Designing a nanobody against a DUF1858 domain

The site on this DUF1858 domain-containing protein from the Parcubacteria group poses a mixed chemical problem. Its largely helical surface sets aromatic and aliphatic side chains beside exposed carboxylates, so a binder must cover greasy patches without stranding charges. Nothing here is measured in a lab: both the structures and the outcomes are computed.

Target: MTIKKSKLKNKITKDMLLGNIAQQYPEVGEFLKEAYGLQCIGCFANVIDSFEAGMRVHGYKDKDITMALKLVNALL

Starting nanobody: QVQLQESGGGLVQPGGSLRLSCAASGSTSNIKAIGWYRQVPGKERELVATILKSGRAFFADSARGRFTISRGNAKNTVYLQMNNLKPEDTAVYYCWSLRVGGGSYDTWGQGTQVTVSS

The two are predicted to dock like this:
């Protein structure tokens, strides 16, 4: 029986607003900007876009979004 | 296709240092990040550190303050300098790369063992 331990926290979810993520976790915002080209995170121009919506606007699909969420939560 | 070659693992005493190297070859133009994961037997791989094309580095909590990551002059070589090593750092360390563009893909190296023990 394999159970994922609760000490691994997913503090960033796909429904969170990109602007709020960048404010609360500045280095996550910089990672997303540079690795995924989400350039408006640093300027808050897309503050109303959720993580998922912002990724999809930049042409990313489900696999990309899942990987990006995993990576940014690993950085916390 | 990208191939990653790790080196530099080994046995070291607590408080010691090691430098891991990762050389990327093949179709490297779309690599956005190169970094390191580690795996303790029976556990999932966890991110240690990653470095972007710009040289900007990002670290997991367990590595912050003790490890540094840098790019070498050989463009596609990345180094993980591990200082003040603890027994908890014992793991297989995997080089990892992220490609973004036409779908995200990741590539893994073969792994190099790091053992910290007295």
């Amino acid at each position: 029986m394999t159970i994922k331990k609760s000490k691994l926290k997913n503090k960033i979810t796909k429904d969170m607003l990109l602007g709020n993520i960048a404010q609360q976790y500045p280095e996550v915002g910089e990672f997303l900007k540079e690795a995924y080209g989400l350039q408006c995170i640093g300027c808050f121009a897309n503050v109303i876009d959720s993580f998922e919506a912002g990724m999809r606007v930049h042409g990313y699909k489900d696999k990309d979004i899942t990987m990006a969420l995993k990576l940014v939560n690993a950085l916390l | 296709q990208v191939q990653l070659q790790e080196s530099g693992g080994g046995l070291v005493q607590p408080g010691g240092s090691l430098r891991l190297s990762c050389a990327a070859s093949g179709s490297t133009s779309n690599i956005k990040a190169i970094g390191w994961y580690r795996q303790v037997p029976g556990k999932e791989r966890e991110l240690v550190a990653t470095i972007l094309k710009s040289g900007r580095a990002f670290f997991a909590d367990s590595a912050r303050g003790r490890f540094t990551i840098s790019r070498g002059n050989a463009k596609n070589t990345v180094y993980l300098q591990m200082n003040n090593l603890k027994p908890e750092d014992t793991a297989v360390y995997y080089c990892w790369s992220l490609r973004v563009g036409g779908g995200s893909y990741d590539t893994w190296g073969q792994g190099t063992q790091v053992t910290v023990s007295s």

Numbering runs sequentially along each chain, with no antibody scheme. Mutations are always in the binder, and each mutant is compared with the incumbent, the best design so far.

1. W96F changes the CDR3 tryptophan lying against the target's Leu71. It may render the binder less potent than the incumbent, here the starting design. The mutant has no reliable pose, but the smaller ring plausibly covers the leucine less well.

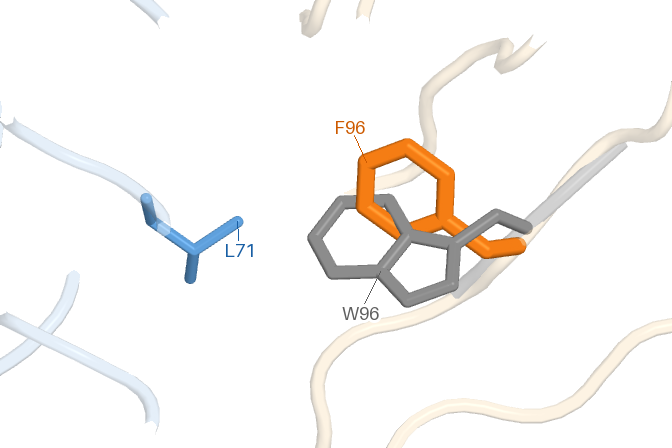
W96F laid onto the earlier pose near target Leu71, with the old side chain gray, the new one orange and target residues blue. Throughout, dashed lines are the polar contacts of just the one model drawn; the text goes by what most predictions agree on, which may be fewer bonds.

2. L98W enlarges a CDR3 leucine that contacts the target's Tyr36. The predicted change in binding is a decrease. No dependable pose emerges, and my guess is that an indole is too bulky here.

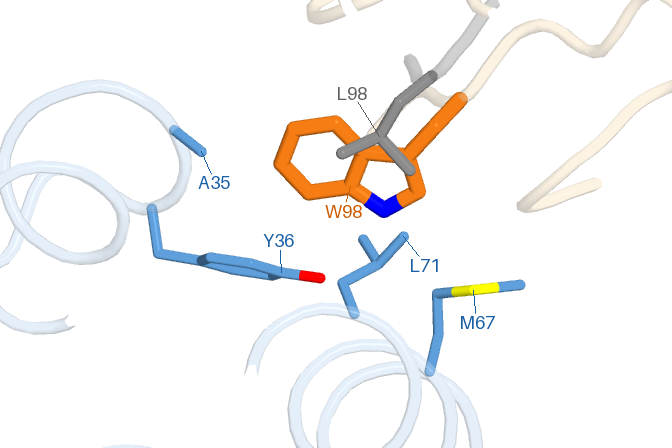
L98W with target Ala35, Tyr36, Met67 and Leu71.

3. K32N+D106E alters a CDR1 lysine that grazes the target's Ala35 and a CDR3 aspartate resting on its Met67. When the pair is introduced, predicted binding improves, and this mutant becomes the incumbent. Asn32 still only grazes Ala35, while Glu106 keeps Met67 and forms a salt bridge with target Lys70. The binder's Leu52 and Ser104 gain contacts with Ala35 and Met67, respectively. Glutamate's extra reach is an attractive explanation, but neither mutation is tested alone.

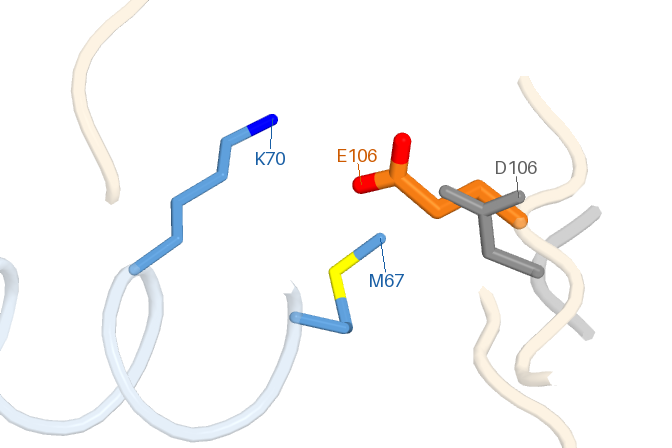
D106E with target Met67 and Lys70.

4. R56N+V100W+G101L+E106W replaces CDR2's Arg56, paired with target Glu30 and Glu34, and three CDR3 residues: Val100 against Tyr36 and Tyr60, Gly101 near Tyr60 and Asp64, and Glu106 at Met67 and Lys70. The set may render the binder far less potent. The pose shifts, and Asn56 and Leu101 find no stable partner. Trp100 keeps only Tyr60, and Trp106 meets Met67 and Leu71, while the binder's Trp96 loses Leu71. Added bulk apparently cannot repay the lost salt bridges.

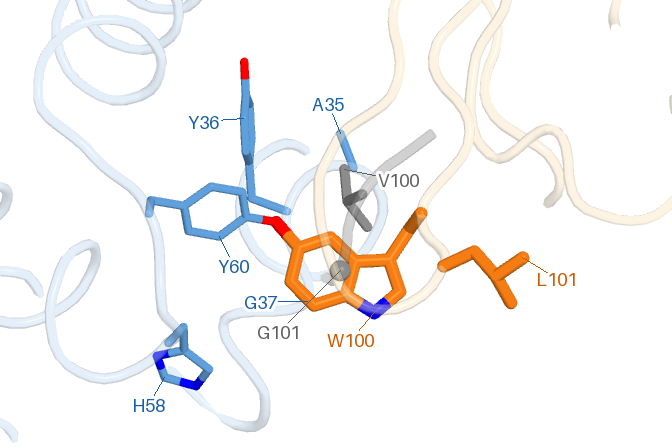
V100W and G101L near target Tyr36 and Tyr60, with the old binder laid onto the new pose.

5. F58V+V100R changes the CDR2 phenylalanine spanning target Glu30, Phe31 and Leu75, and the valine against Tyr36 and Tyr60. The computed effect on binding is a large decrease, with no trustworthy pose. Shrinking one hydrophobic contact and putting a charge into the other could each be responsible.

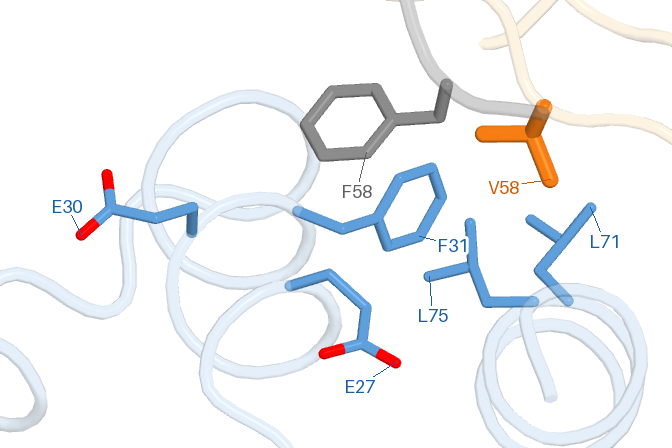
F58V with target Glu27, Glu30, Phe31, Leu71 and Leu75.

6. F58G+G101T+S104A+E106D removes the same ring, alters the glycine near target Tyr60 and Asp64, and shortens the glutamate paired with Lys70. It also changes CDR3's Ser104, which hydrogen-bonds to Lys63 and Asp64 and touches Met67. With these introduced, predicted binding declines. In a shifted pose, Gly58 and Asp106 only brush the target, Thr101 makes no lasting contact, and Ala104 meets Tyr60 and Asp64. Framework Leu47 trades target Ala74 and Leu75 for Leu71, perhaps because the missing ring lets the binder slide.

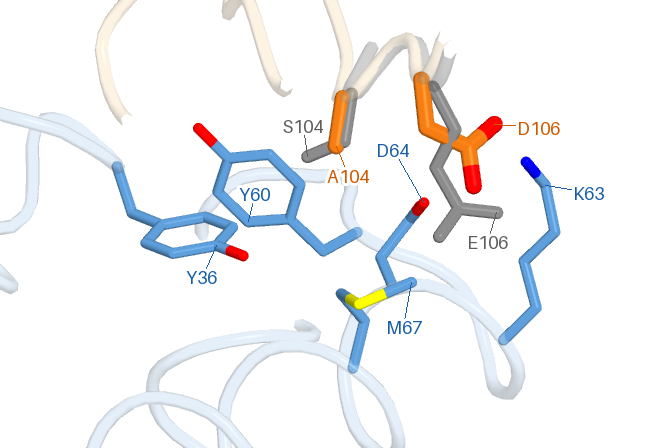
S104A and E106D near target Lys63, Asp64 and Met67, with the old binder laid onto the new pose.

7. S104A alone removes the hydroxyl that hydrogen-bonds to target Asp64, from a residue whose backbone bonds to Lys63 and Asp64. It may render the binder more potent, and it is carried forward. Ala104 still lies against Asp64 and keeps that backbone bond. Elsewhere, the binder's Asn32 bonds to the backbone of Ala35 and Ser54 adds a backbone bond to Glu34, though Arg56 loses Glu34. The hydroxyl may not have repaid the cost of shedding its water. A useful mutation was thus hidden in the previous mutant.

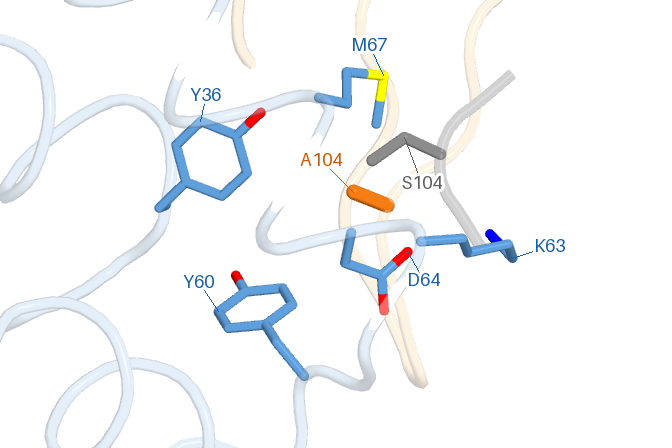
S104A with target Tyr36, Tyr60, Lys63, Asp64 and Met67.

8. L52I+F58D changes two CDR2 residues: Leu52, against target Phe31 and Glu34, and Phe58, against Glu27, Phe31 and Leu75. The predicted change in binding is a steep decrease, and the pose is unresolved. A carboxylate seems ill suited to a greasy patch flanked by glutamates, although the isoleucine's different branching could also matter.

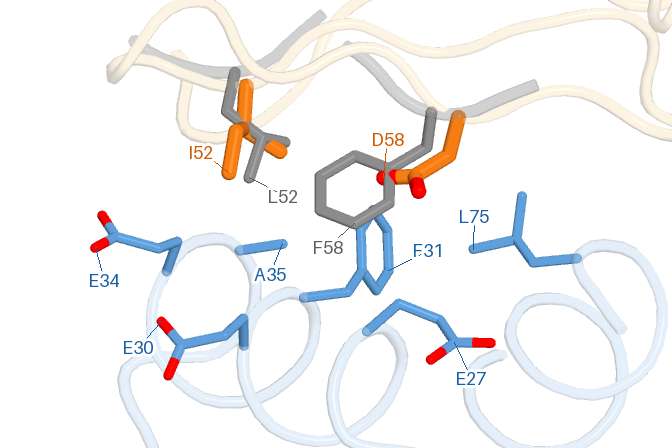
F58D and L52I with target Glu27, Glu30, Phe31, Glu34 and Leu75.

9. L52K+F58M revisits these two residues, which share the target's Phe31. When they enter the incumbent, predicted binding falls sharply, again without a credible pose. Lysine might in principle pair with Glu34, and methionine is hydrophobic, but these flexible chains probably cover Phe31 poorly.

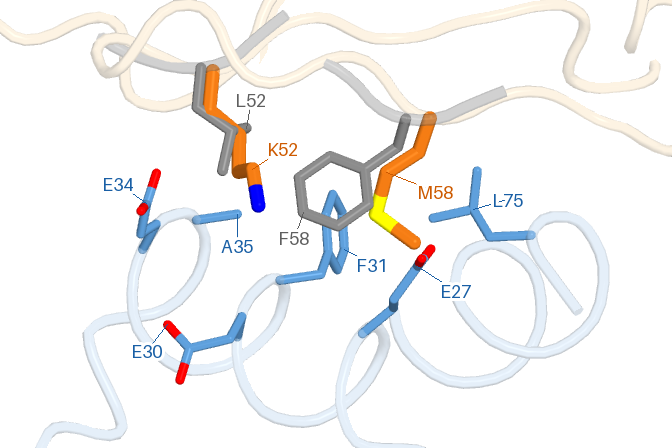
F58M and L52K with target Glu27, Glu30, Phe31, Glu34 and Leu75.

10. L52T+R56D+F58Y+E106N alters both Phe31 contacts, the arginine paired with target Glu30, and Glu106, which now touches only Met67. Together they may leave the binder much less potent. No convincing pose remains to inspect. Placing an aspartate opposite Glu30 is the obvious suspect, so tyrosine cannot be judged separately.

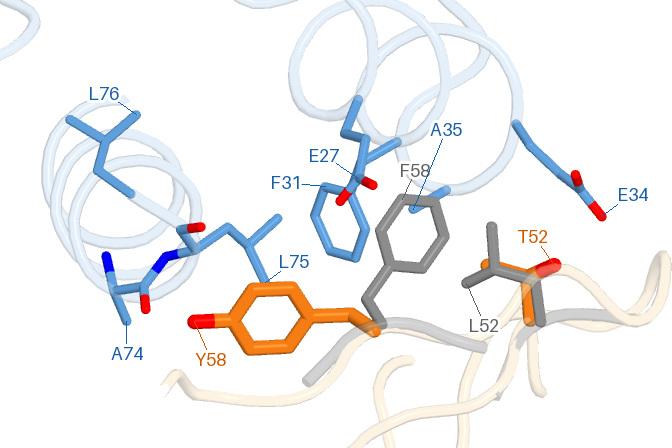
F58Y and L52T laid onto the earlier pose near target Glu27, Phe31, Glu34 and Leu75.

11. N32D+K53H+F58W+V100L changes Asn32, bonded to target Ala35; CDR2's Lys53, which skims Glu34; Phe58, on the Phe31 patch; and Val100, against Tyr60. The expected change in binding is a large decrease, with no settled pose. The indole may overfill its site, and the binder also becomes more negative opposite an acidic helix.

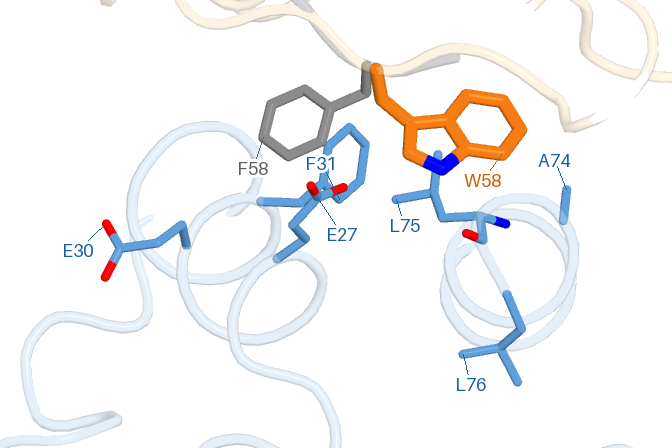
F58W laid onto the earlier pose near target Glu27, Glu30, Phe31 and Leu75.

12. N30I+A57G+V100I+Y105N changes Asn30 in CDR1 and Ala57 in CDR2, neither in regular contact, along with Val100 against target Tyr60 and CDR3's Tyr105, which grazes Lys63 and Met67. With these introduced, predicted binding improves, giving a new incumbent. The pose shifts and Ile100 spans Ala35, Tyr36 and Tyr60, while the other new residues hold no steady contact. The binder's Arg56 regains Glu34, Leu52 trades Phe31 for Ala35, and Asn32 lets go of Ala35. Isoleucine's extra carbon plausibly fills the space by the tyrosines, but its contribution is not isolated.

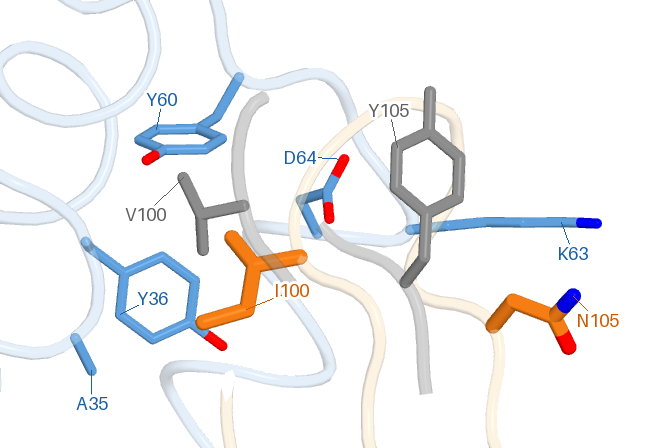
V100I and Y105N with target Ala35, Tyr36, Tyr60, Lys63 and Asp64.

13. K53R keeps the charge of a CDR2 residue that now has no stable target partner. It may render the binder less potent. Arg53 finds no partner either, and nearby Arg56 loses some packing against target Glu34. These contacts do not really explain the loss.

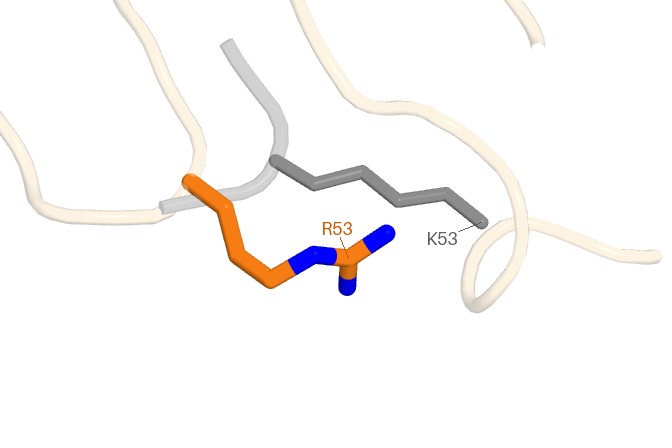
K53R, with no target residue close enough to draw.

14. G103H adds a side chain to a CDR3 glycine whose backbone hydrogen-bonds to target Asp64. The computed change in binding is a large decrease. His103 touches Lys61 instead, while the binder's Arg56 loses Glu34 and Leu98 loses Met67. The loop probably needs glycine's small size or flexibility to present its backbone to the aspartate.

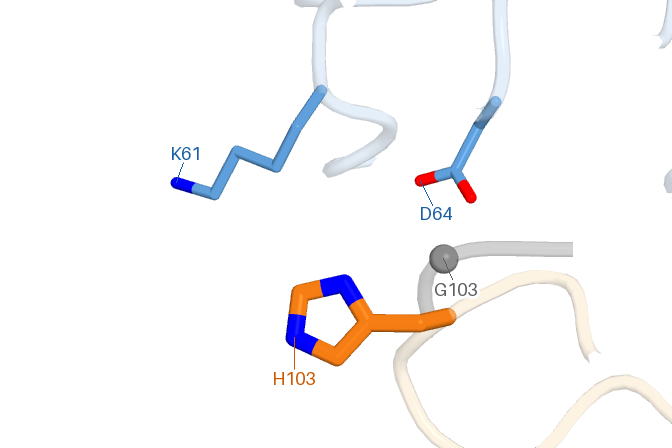
G103H near target Lys61 and Asp64, with the old binder laid onto the new pose.

15. W96I puts an aliphatic side chain in place of the tryptophan against target Leu71. When it is introduced, predicted binding drops steeply. Ile96 makes no lasting contact, and CDR3 loosens further along: Ile100 leaves Tyr60, and Gly101 and Ala104 lose contacts with Asp64. Taken with W96F, this suggests that the large indole both covers Leu71 and supports the loop.

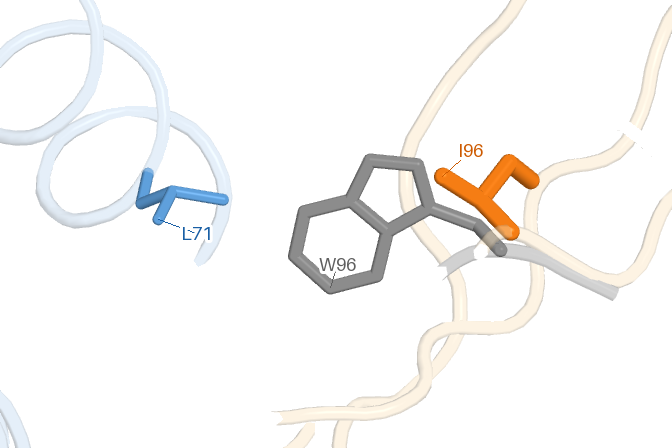
W96I with target Leu71.

16. G102M changes a CDR3 glycine that only skirts target Asp64. It may leave the binder about equally potent, and the incumbent stays. Met102 is just as peripheral, so its side chain presumably points toward solvent.

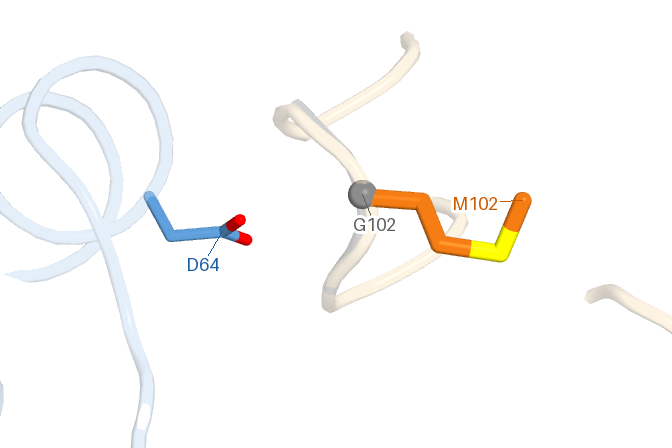
G102M with target Asp64.

17. R56N+G57Q+F58M+I100M replaces Arg56, paired with target Glu30 and Glu34; Gly57, without a partner; Phe58, across Glu27, Glu30, Phe31 and Leu75; and Ile100, against Ala35, Tyr36 and Tyr60. The predicted change in binding is a large decrease, with no reliable pose. Giving up the charge and two well-fitted hydrophobic groups at once is the likely cause.

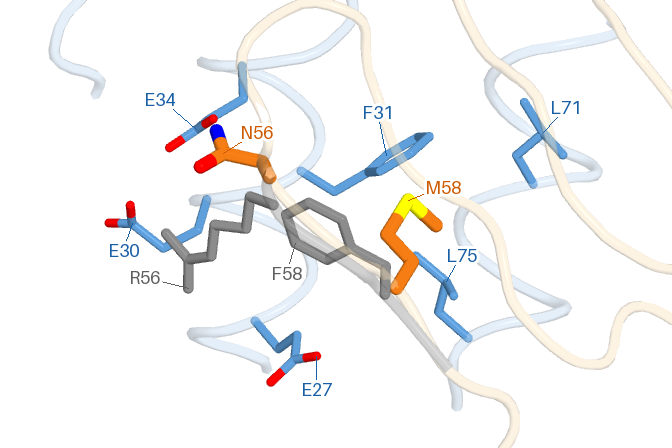
F58M and R56N laid onto the earlier pose near target Glu30, Phe31, Glu34 and Leu75.

The best design is mutant 12, which carries N30I+K32N+A57G+V100I+S104A+Y105N+D106E. Its predicted binding is far better than that of the start, though the modelled interface is only moderately confident.

Final nanobody: QVQLQESGGGLVQPGGSLRLSCAASGSTSIINAIGWYRQVPGKERELVATILKSGRGFFADSARGRFTISRGNAKNTVYLQMNNLKPEDTAVYYCWSLRIGGGANETWGQGTQVTVSS

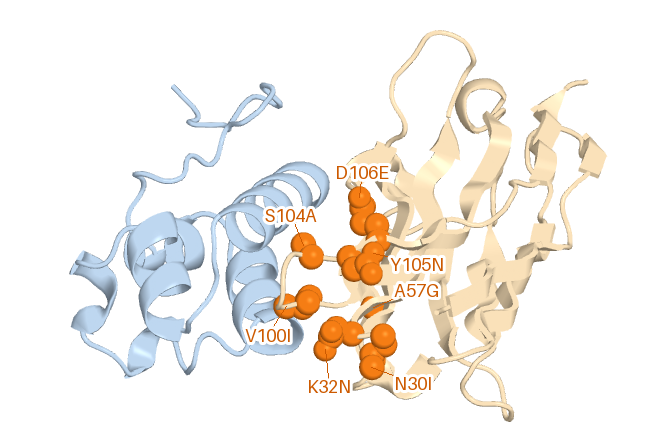
The final complex, with the target pale blue, the binder pale orange and side chains that differ from the start as orange spheres.

Against this target, the predictions favor a hydrophobic center with polar contacts on either side. The binder's Trp96 should cover Leu71, with Leu47 against Ala74 and Leu75. Medium aliphatic side chains suit positions 98 and 100, with leucine reaching Met67 and isoleucine spanning Ala35 and the two tyrosines. In CDR2, the predictions favor Phe58 over Phe31 and Leu75, and Leu52, Ser54 and a positive Arg56 along the acidic helix bearing Glu30 and Glu34. Every mutant that changes 52, 56 or 58 fares worse, although none of those mutations is tested alone.

The target's Asp64 appears best met by backbone hydrogen bonds from small residues: Gly101, Gly103 and Ala104. Glutamate at 106 is retained against Met67, though its bridge to Lys70 does not persist, and position 102 tolerates methionine. The predictions argue against shrinking Trp96, adding bulk at 98 or 103, putting arginine at 53, or bringing negative charge toward the target's glutamates.